The target is a UspA domain-containing protein from a Nitrospirota bacterium, or possibly one domain of it.

Target sequence: MKILVAVNETKGSKNAVAKFVDMFSVCRAESIVLLYVEKFDASFVMDEMLGESEIKALMEAVQGTEYKEMLDKKAQTILNYYKKLLEDNGMTGVKTLAKMGHPAEEILAAVEAEGVDMIVIGSRGKRFEPLLMGSVSREVLQKAEIPVLVIKGEKF

Starting minibinder sequence: GLYFYVHEEDGQWEVEFYPKGKINPDEVKSAKEFFKEFIRKVYENNLHPDFVFVFPDDDDDDDDDDDDELEYEFKKLVEYFKKFIEEQ

In silico complex, binder last:
């Protein structure tokens, strides 16, 4: 079974992954894909307002720049943290992916591209109020055609 | 779709099973494969006091069955896991 674990740099994501590892330490997935989706500089409103063609153009414009190098370095740091956490707890076959774009869209695209059988995501909302979930979690749950394991990450 | 909400409550892991919209056979197969092995390992290692498996109530009184076959498949999956847990 191949599992995709979508992560970010928040404490909620760290707590959710730590809980995943602690809960599932008795079972070892055959393959894990760690996915981090890079976002443009601090303006999540800009990402929500941009269409697919504008996002593509921005991603091409930043290639080879110091800004893109900074994003890639950040992504690598985050992915290395989670990869080490998984490996220290006996999980093997951990592949890391960094993508840039709309998080929910990149998660769903990676599911298809990697042949994933289950998605693991953190949630910041209450279990019975899907509209209060983060926009990424809500969109993945609406569109995914494979099982989704939602782990409550504690919020501060 | 199928989703599973996991959180910690009173020192135990609560694992809650939910349908969302249309459920396909490949999802059911994947969920069975994963959770059957997980549940079996939990009991084999005497970790079951640390876990609570929560299933939705099934006393729905038959008035709003718009997706009878799909809801039936979820109810079958729930009964499968309940029976599998009892056999441990």
């Amino acid at each position: 079974m191949k599992i995709l674990v979508a992560v970010n740099e928040t404490k909620g994501s760290k707590n959710a992954v730590a809980k995943f590892v602690d809960m599932f330490s008795v079972c070892r997935a055959e393959s894990i894909v760690l996915l981090y989706v890079e976002k443009f500089d601090a303006s999540f409103v800009m990402d929500e307002m941009l269409g697919e063609s504008e996002i593509k153009a921005l991603m091409e414009a930043v290639q080879g720049t110091e800004y893109k190098e900074m994003l890639d370095k950040k992504a690598q740091t985050i992915l290395n943290y989670y990869k080490k956490l998984l490996e220290d707890n006996g999980m093997t076959g951990v592949k890391t992916l960094a993508k840039m774009g709309h998080p929910a869209e990149e998660i769903l695209a990676a599911v298809e591209a990697e042949g994933v059988d289950m998605i693991v995501i953190g949630s910041r909302g209450k279990r019975f109020e899907p509209l209060l979930m983060g926009s990424v979690s809500r969109e993945v749950l609406q569109k995914a055609e494979i099982p989704v394991l939602v782990i409550k990450g504690e919020k501060f | 779709g199928l989703y599973f909400y996991v959180h910690e409550e009173d020192g135990q892991w609560e694992v809650e099973f939910y349908p969302k919209g249309k459920i396909n056979p490949d999802e059911v197969k994947s969920a069975k494969e994963f959770f059957k092995e997980f549940i079996r390992k939990v009991y084999e290692n005497n970790l079951h006091p640390d876990f609570v498996f929560v299933f939705p109530d099934d006393d729905d009184d038959d008035d709003d069955d718009d997706d009878d076959e799909l809801e039936y498949e979820f109810k079958k999956l729930v009964e499968y896991f309940k029976k599998f847990i009892e056999e441990q």

Every structure and outcome described here is computed, and none rests on a binding measurement.

The first mutant carries N24L in a binder loop and is predicted to bind about as tightly as the starting design. The asparagine only grazes target E145, whereas leucine rests against it. This extra contact brings no evident benefit, and the starting design remains the running best.

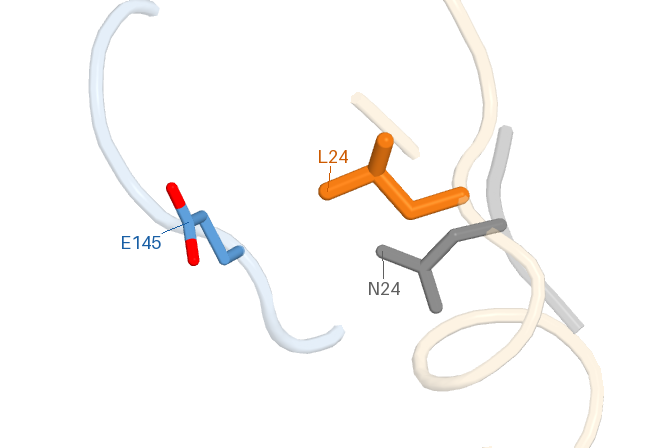
Close-up of N24L beside target E145, with the old side chain in gray, the new one in orange and target residues in blue. Throughout, dashed lines are the polar contacts of just the one model drawn; a bond that most other predictions lack is treated as absent in the text.

Combining Y3R in the binder's first strand with E14A in its second gives a mutant predicted to bind far more weakly. Y3 lies against target L141 and V148, while E14 has no lasting contact. The mutant cannot be placed reliably on the target, so its contacts are unknown. A charge beside two aliphatic side chains is a plausible cause, although E14A may also contribute. Both replacements are dropped.

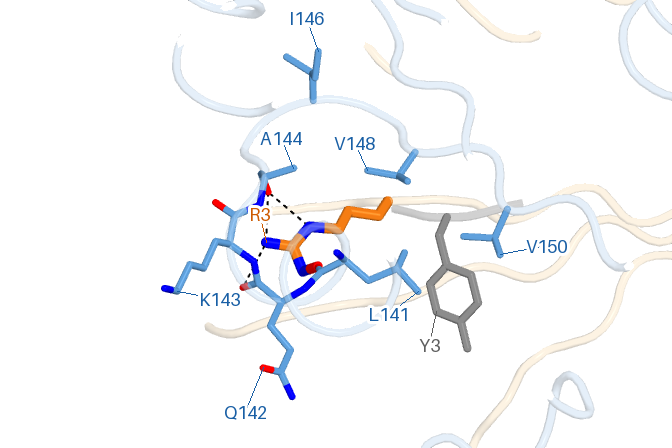
Y3R with target L141, Q142, K143, A144, I146, V148 and V150.

E27F and F34K, both in the binder's first helix, are together strongly disfavored by the calculation. In the running best, E27 lies along target E145, I146 and P147, and F34 sits in a hydrophobic patch formed by target M1, I3, F24 and M118. No dependable binding mode emerges for the mutant. Burying lysine in that patch would probably be costly, but its effect cannot be separated from that of E27F.

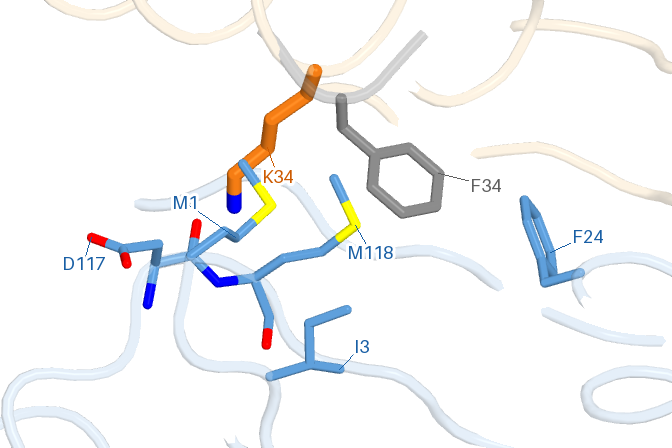
F34K overlaid on the earlier design's pose, with target M1, I3, F24, D117 and M118.

The next mutant places lysines in the binder's loop and first helix, N24K and N45K, and is predicted to bind much more weakly. The original asparagines make only marginal contact with target E145 and V26, respectively. The mutant's position on the target is uncertain, and these faint contacts do not explain so large a loss. The running best is unchanged.

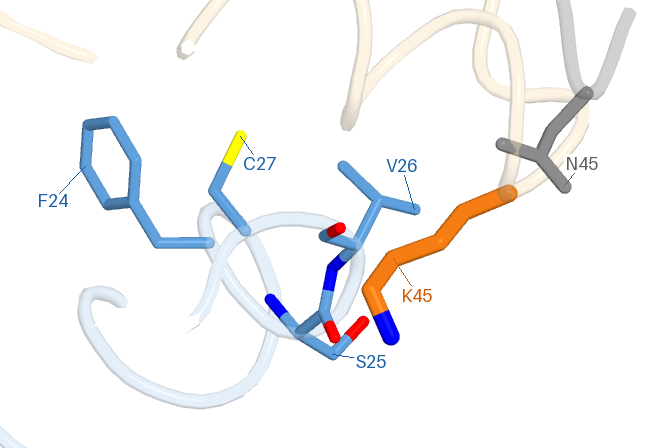
N45K overlaid on the earlier design's pose, with target F24, S25, V26 and C27.

With L2W in the first strand and E16F in the second, predicted binding is far weaker. Binder L2 forms a backbone hydrogen bond with target V148, and binder E16 forms a salt bridge with target R127. Phenylalanine cannot keep that charge pair, and a bulky tryptophan might disturb the strand pairing. Both ideas remain inferences, since the mutant has no well-defined placement, and neither replacement is kept.

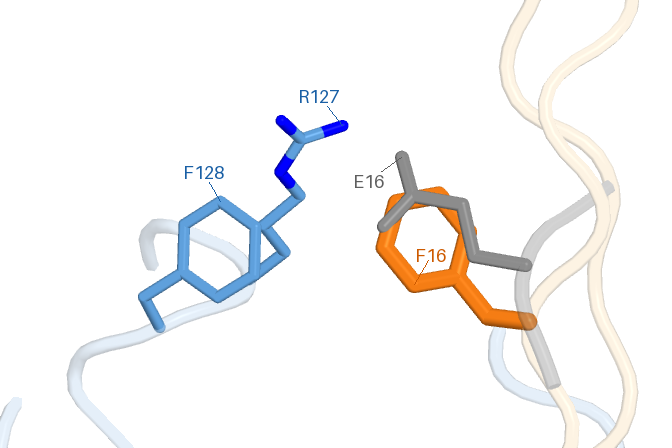
E16F overlaid on the earlier design's pose, with target R127 and F128.

A mutant with Y5L in the first strand and F51I in the third is predicted to bind more tightly. Leucine keeps the tyrosine's contacts with target V150 and K152 but no longer reaches R127, and isoleucine touches target M23 as phenylalanine did. Elsewhere, binder E9 meets target R127, while W13 loses target D22 and Y18 loses target F128. Smaller aliphatic side chains may fit these sites more easily, though neither replacement can be credited alone. This mutant becomes the running best.

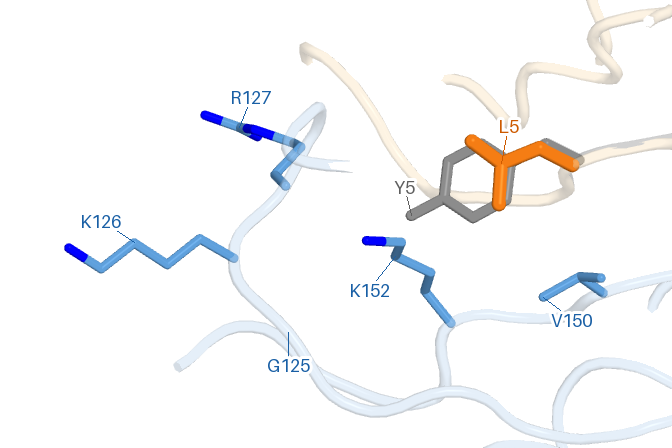
Y5L with target G125, K126, R127, V150 and K152.

The single helix replacement F34I is strongly disfavored by the calculation. Isoleucine gives up all of the phenylalanine's contacts with target M1, I3, F24 and M118, touching D117 and P147 instead. Binder N24 also loses a hydrogen bond to the target E145 backbone, and E27 loses target I146. New contacts from binder K41 and N45 to target C27 and V26 do not compensate. Hydrophobicity alone therefore seems insufficient at position 34, where the reach and flat face of the ring probably matter. F34 is retained.

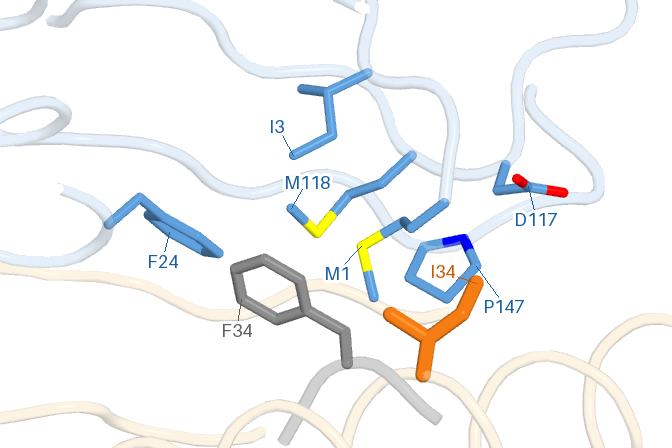
F34I with target M1, I3, F24, D117, M118 and P147.

E16A, in the second strand, leaves predicted binding essentially unchanged. In the current running best, E16 no longer holds a steady contact with the target, and alanine makes none either. Binder E9 loses its contact with target R127 at no apparent cost. The glutamate seems dispensable in this background, but the replacement offers no gain and is not adopted.

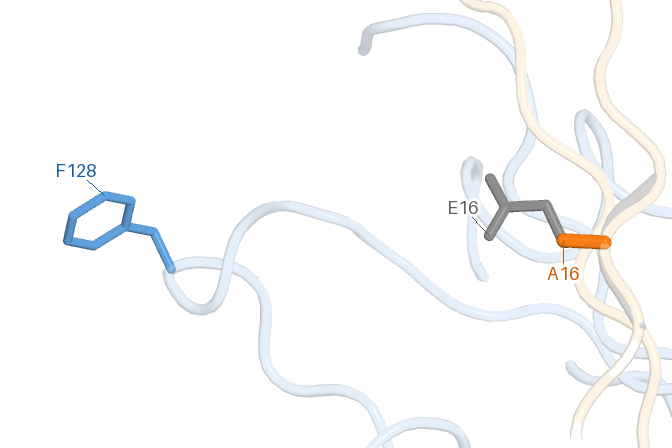
E16A with target F128.

The helix replacements S30R and F35I yield a mutant predicted to bind much more weakly. Serine touches only target P147, whereas arginine also reaches I146 and forms a salt bridge with target D117. Isoleucine loses the faint contacts of F35 with target M118 and L149. Binder Y3 gains target P130, but K20 and E9 lose target Q142 and R127. The arginine may crowd the site, or F35 may support the binder's own core. In either case, the new salt bridge does not rescue the pair, which is discarded.

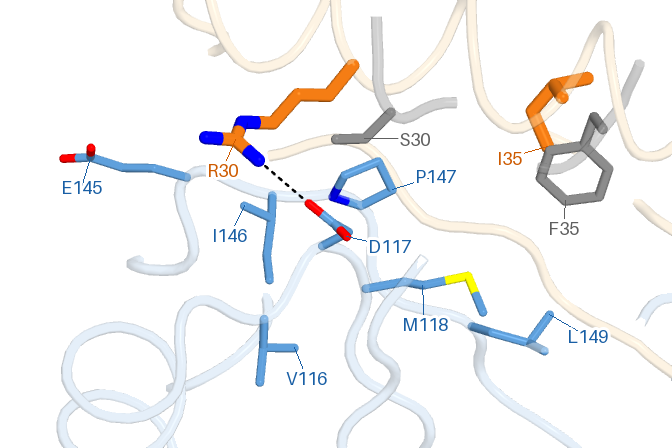
S30R and F35I with target V116, D117, M118, E145, I146, P147 and L149.

Pairing L2I in the first strand with E27Y in the helix is heavily disfavored by the calculation. The original residues supply a backbone hydrogen bond to target V148 and contacts with target E145 to P147, respectively. The mutant yields no trustworthy arrangement of the complex. An aromatic ring at position 27 may be too bulky, which would also fit the E27F mutant, but both carry a second replacement. The running best stands.

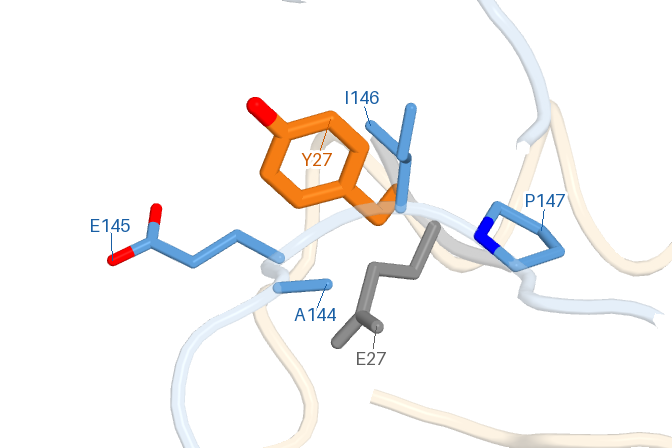
E27Y with target A144, E145, I146 and P147.

For the mutant with F4H in the first strand and F34R in the helix, the prediction is far weaker binding. Binder F4 rests on target P147 and makes backbone hydrogen bonds with V148 and V150, while F34 fills the patch around target I3 and F24. The mutant's contacts cannot be assigned with confidence. Both replacements bring polar groups to nonpolar surfaces, and the result agrees with the apparent need for a ring at position 34. Neither is carried forward.

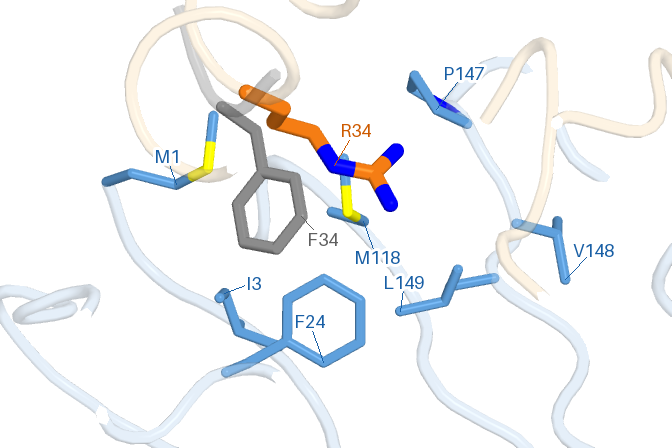
F34R overlaid on the earlier design's pose, with target M1, I3, F24, M118, P147, V148 and L149.

S30T and E37Q, both in the helix, are together favored by the calculation. Threonine keeps the contact with target P147 and, with its extra methyl group, also reaches target M1. Binder E37 lies against target C27, whereas glutamine, whose amide can act as a donor, forms a hydrogen bond with the target R28 backbone. Binder F34 gains target C27, while V6 and E9 lose target L149 and R127. Either conservative replacement could account for the gain, and both enter the running best.

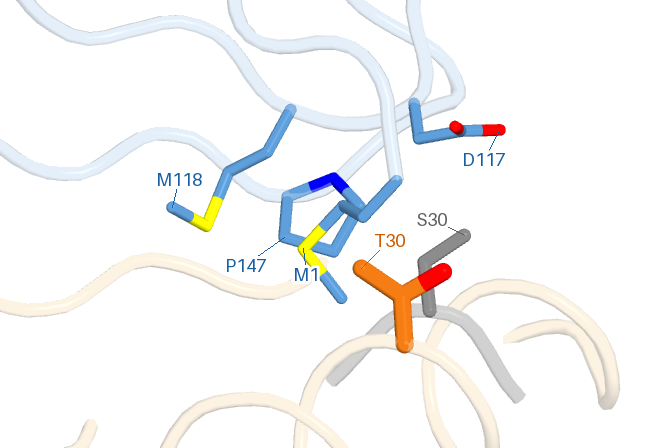
S30T with target M1, D117, M118 and P147.

A mutant bearing F4Y and E8D in the first strand is predicted to bind far more weakly. Tyrosine preserves the phenylalanine's contacts with target P147 and L149 and its backbone hydrogen bonds. Aspartate exchanges a glancing contact with target K155 for a salt bridge with target K19. However, binder V6 trades target I151 for L149, T30 loses target M1, and N24 loses its bond to the target E145 backbone. A poorly accommodated hydroxyl might shift the interface, but the contacts do not settle the cause. The pair is rejected.

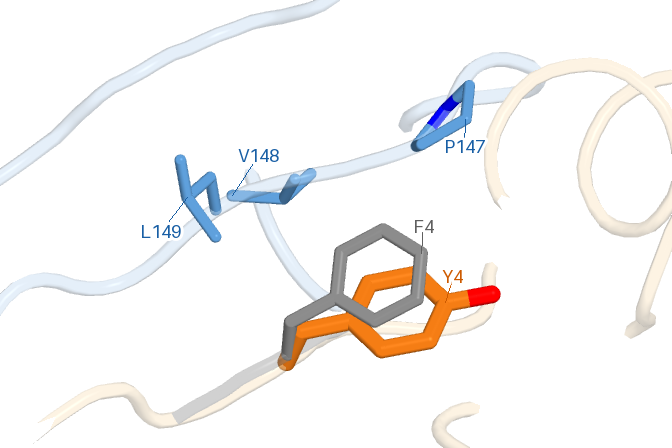
F4Y with target P147, V148 and L149.

The calculation strongly disfavors the helix pair E27M and E33F. Methionine touches the same target residues as glutamate, E145 to P147, and phenylalanine makes fuller contact with target M1 than E33 does. Elsewhere, binder F4 loses target P147, V6 loses target F24, and Q37 loses its hydrogen bond to target R28. The added hydrophobic surface may come at the expense of the surrounding fit. Both glutamates stay.

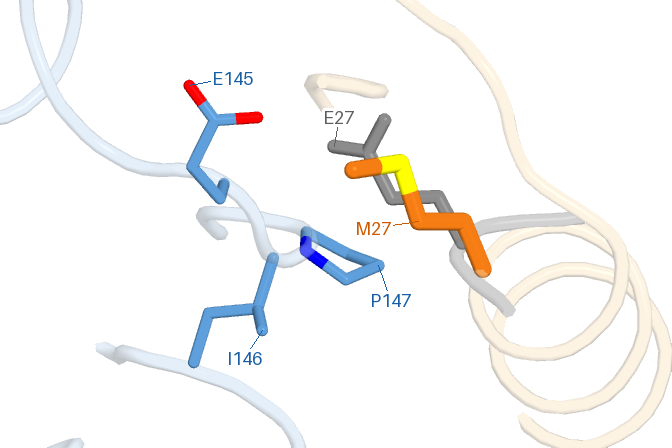
E27M with target E145, I146 and P147.

V42Q, further along the helix, makes no appreciable difference to predicted binding. Valine has no persistent target contact, whereas glutamine forms a hydrogen bond with the target D22 backbone. Binder E8 gains a salt bridge with target K19 and V6 gains target L149, but V6 loses target F24 and I151, and F4 loses target P147. The gains and losses appear to cancel, and the running best keeps its valine.

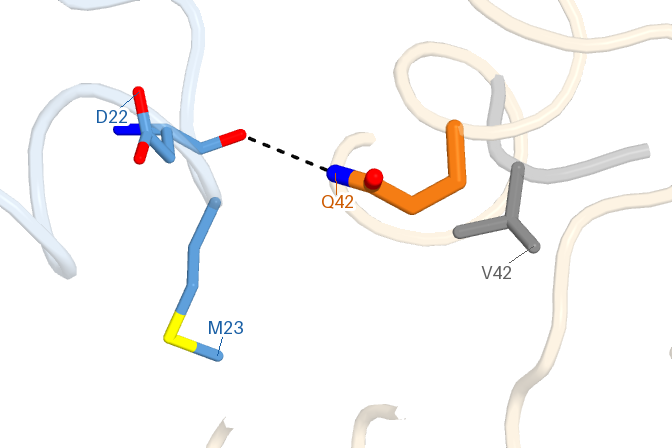
V42Q with target D22 and M23.

The mutant with K41S, also in the helix, is predicted to bind more tightly. Lysine and serine both touch target V26, and no other contact changes, so the contacts do not explain the gain. A short, neutral side chain may simply be easier to accommodate beside valine than a long, charged one. K41S joins the running best.

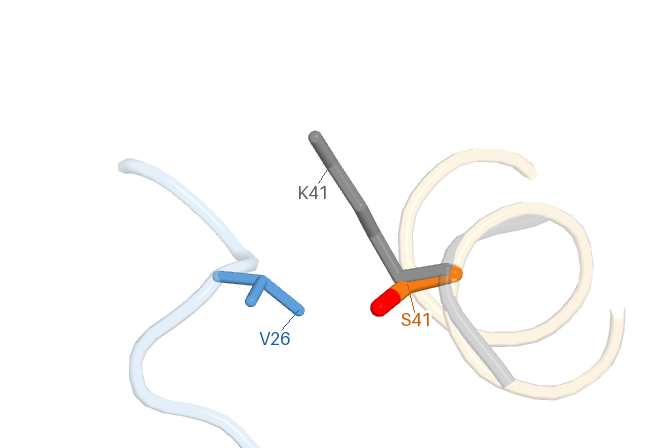
K41S with target V26.

Y3R combined with H7Q, both in the first strand, gives much weaker predicted binding. Arginine keeps the tyrosine's contacts with target L141 and V148, adds A144, and forms hydrogen bonds with the target backbone at L141, A144 and I146. Glutamine touches target K152 as histidine did. Binder L2 gains target P147, but V6 loses target F24, and both F34 and F38 lose target C27. The new bonds may not repay the cost of burying a charge, consistent with the earlier Y3R mutant, although neither isolates that replacement. The pair is not kept.

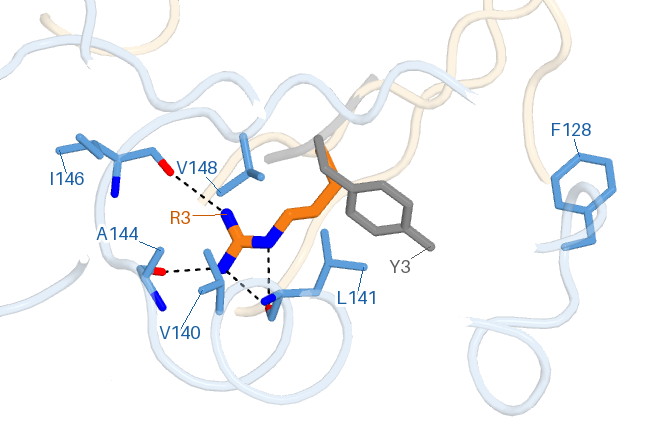
Y3R with target F128, V140, L141, A144, I146 and V148.

The best design overall carries Y5L, S30T, E37Q, K41S and F51I. It is predicted to bind far more tightly than the starting design, with a confidently modelled interface.

Final minibinder sequence: GLYFLVHEEDGQWEVEFYPKGKINPDEVKTAKEFFKQFIRSVYENNLHPDIVFVFPDDDDDDDDDDDDELEYEFKKLVEYFKKFIEEQ

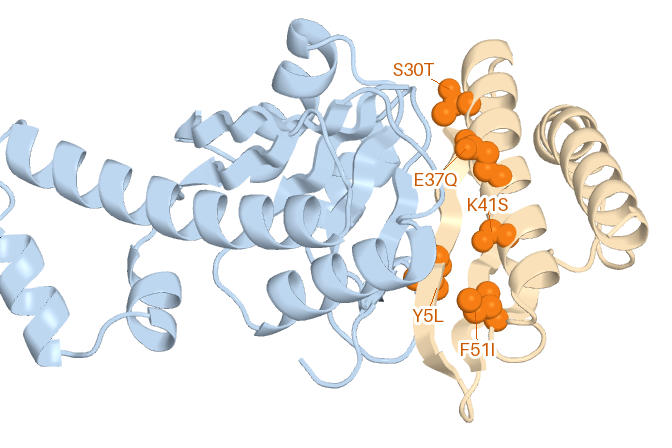
The whole final complex, with the target in pale blue, the binder in pale orange and the side chains that differ from the start as orange spheres.

For this target, the predictions favor a binder strand that pairs through the backbone of positions 2, 4 and 6 with target V148, V150 and K152. Its side chains are best kept largely nonpolar: Y3 against target L141 and V148, F4 against P147 and L149, and V6 against M23, F24 and I151. Leucine at position 5 and isoleucine at 51 are favored as a pair.

On the binder's helix, the clearest preference is for phenylalanine at position 34, covering target M1, I3, F24, C27, M118 and L149. Binder F38 and W13 extend the aromatic cover over target M23, though neither is varied here. Around this core, the predictions favor modest, neutral polar side chains, with T30 and Q37 together and S41 in its own right, while E27 remains along target E145 to P147.

The predictions argue against a branched aliphatic side chain in place of F34. With less certainty, because the evidence comes from double mutants, they also disfavor positive charges at binder positions 3, 30 and 34, more polar rings at 4, and large hydrophobic side chains at 27. An added salt bridge or hydrogen bond does not by itself improve predicted binding, particularly when the surrounding hydrophobic contacts are lost.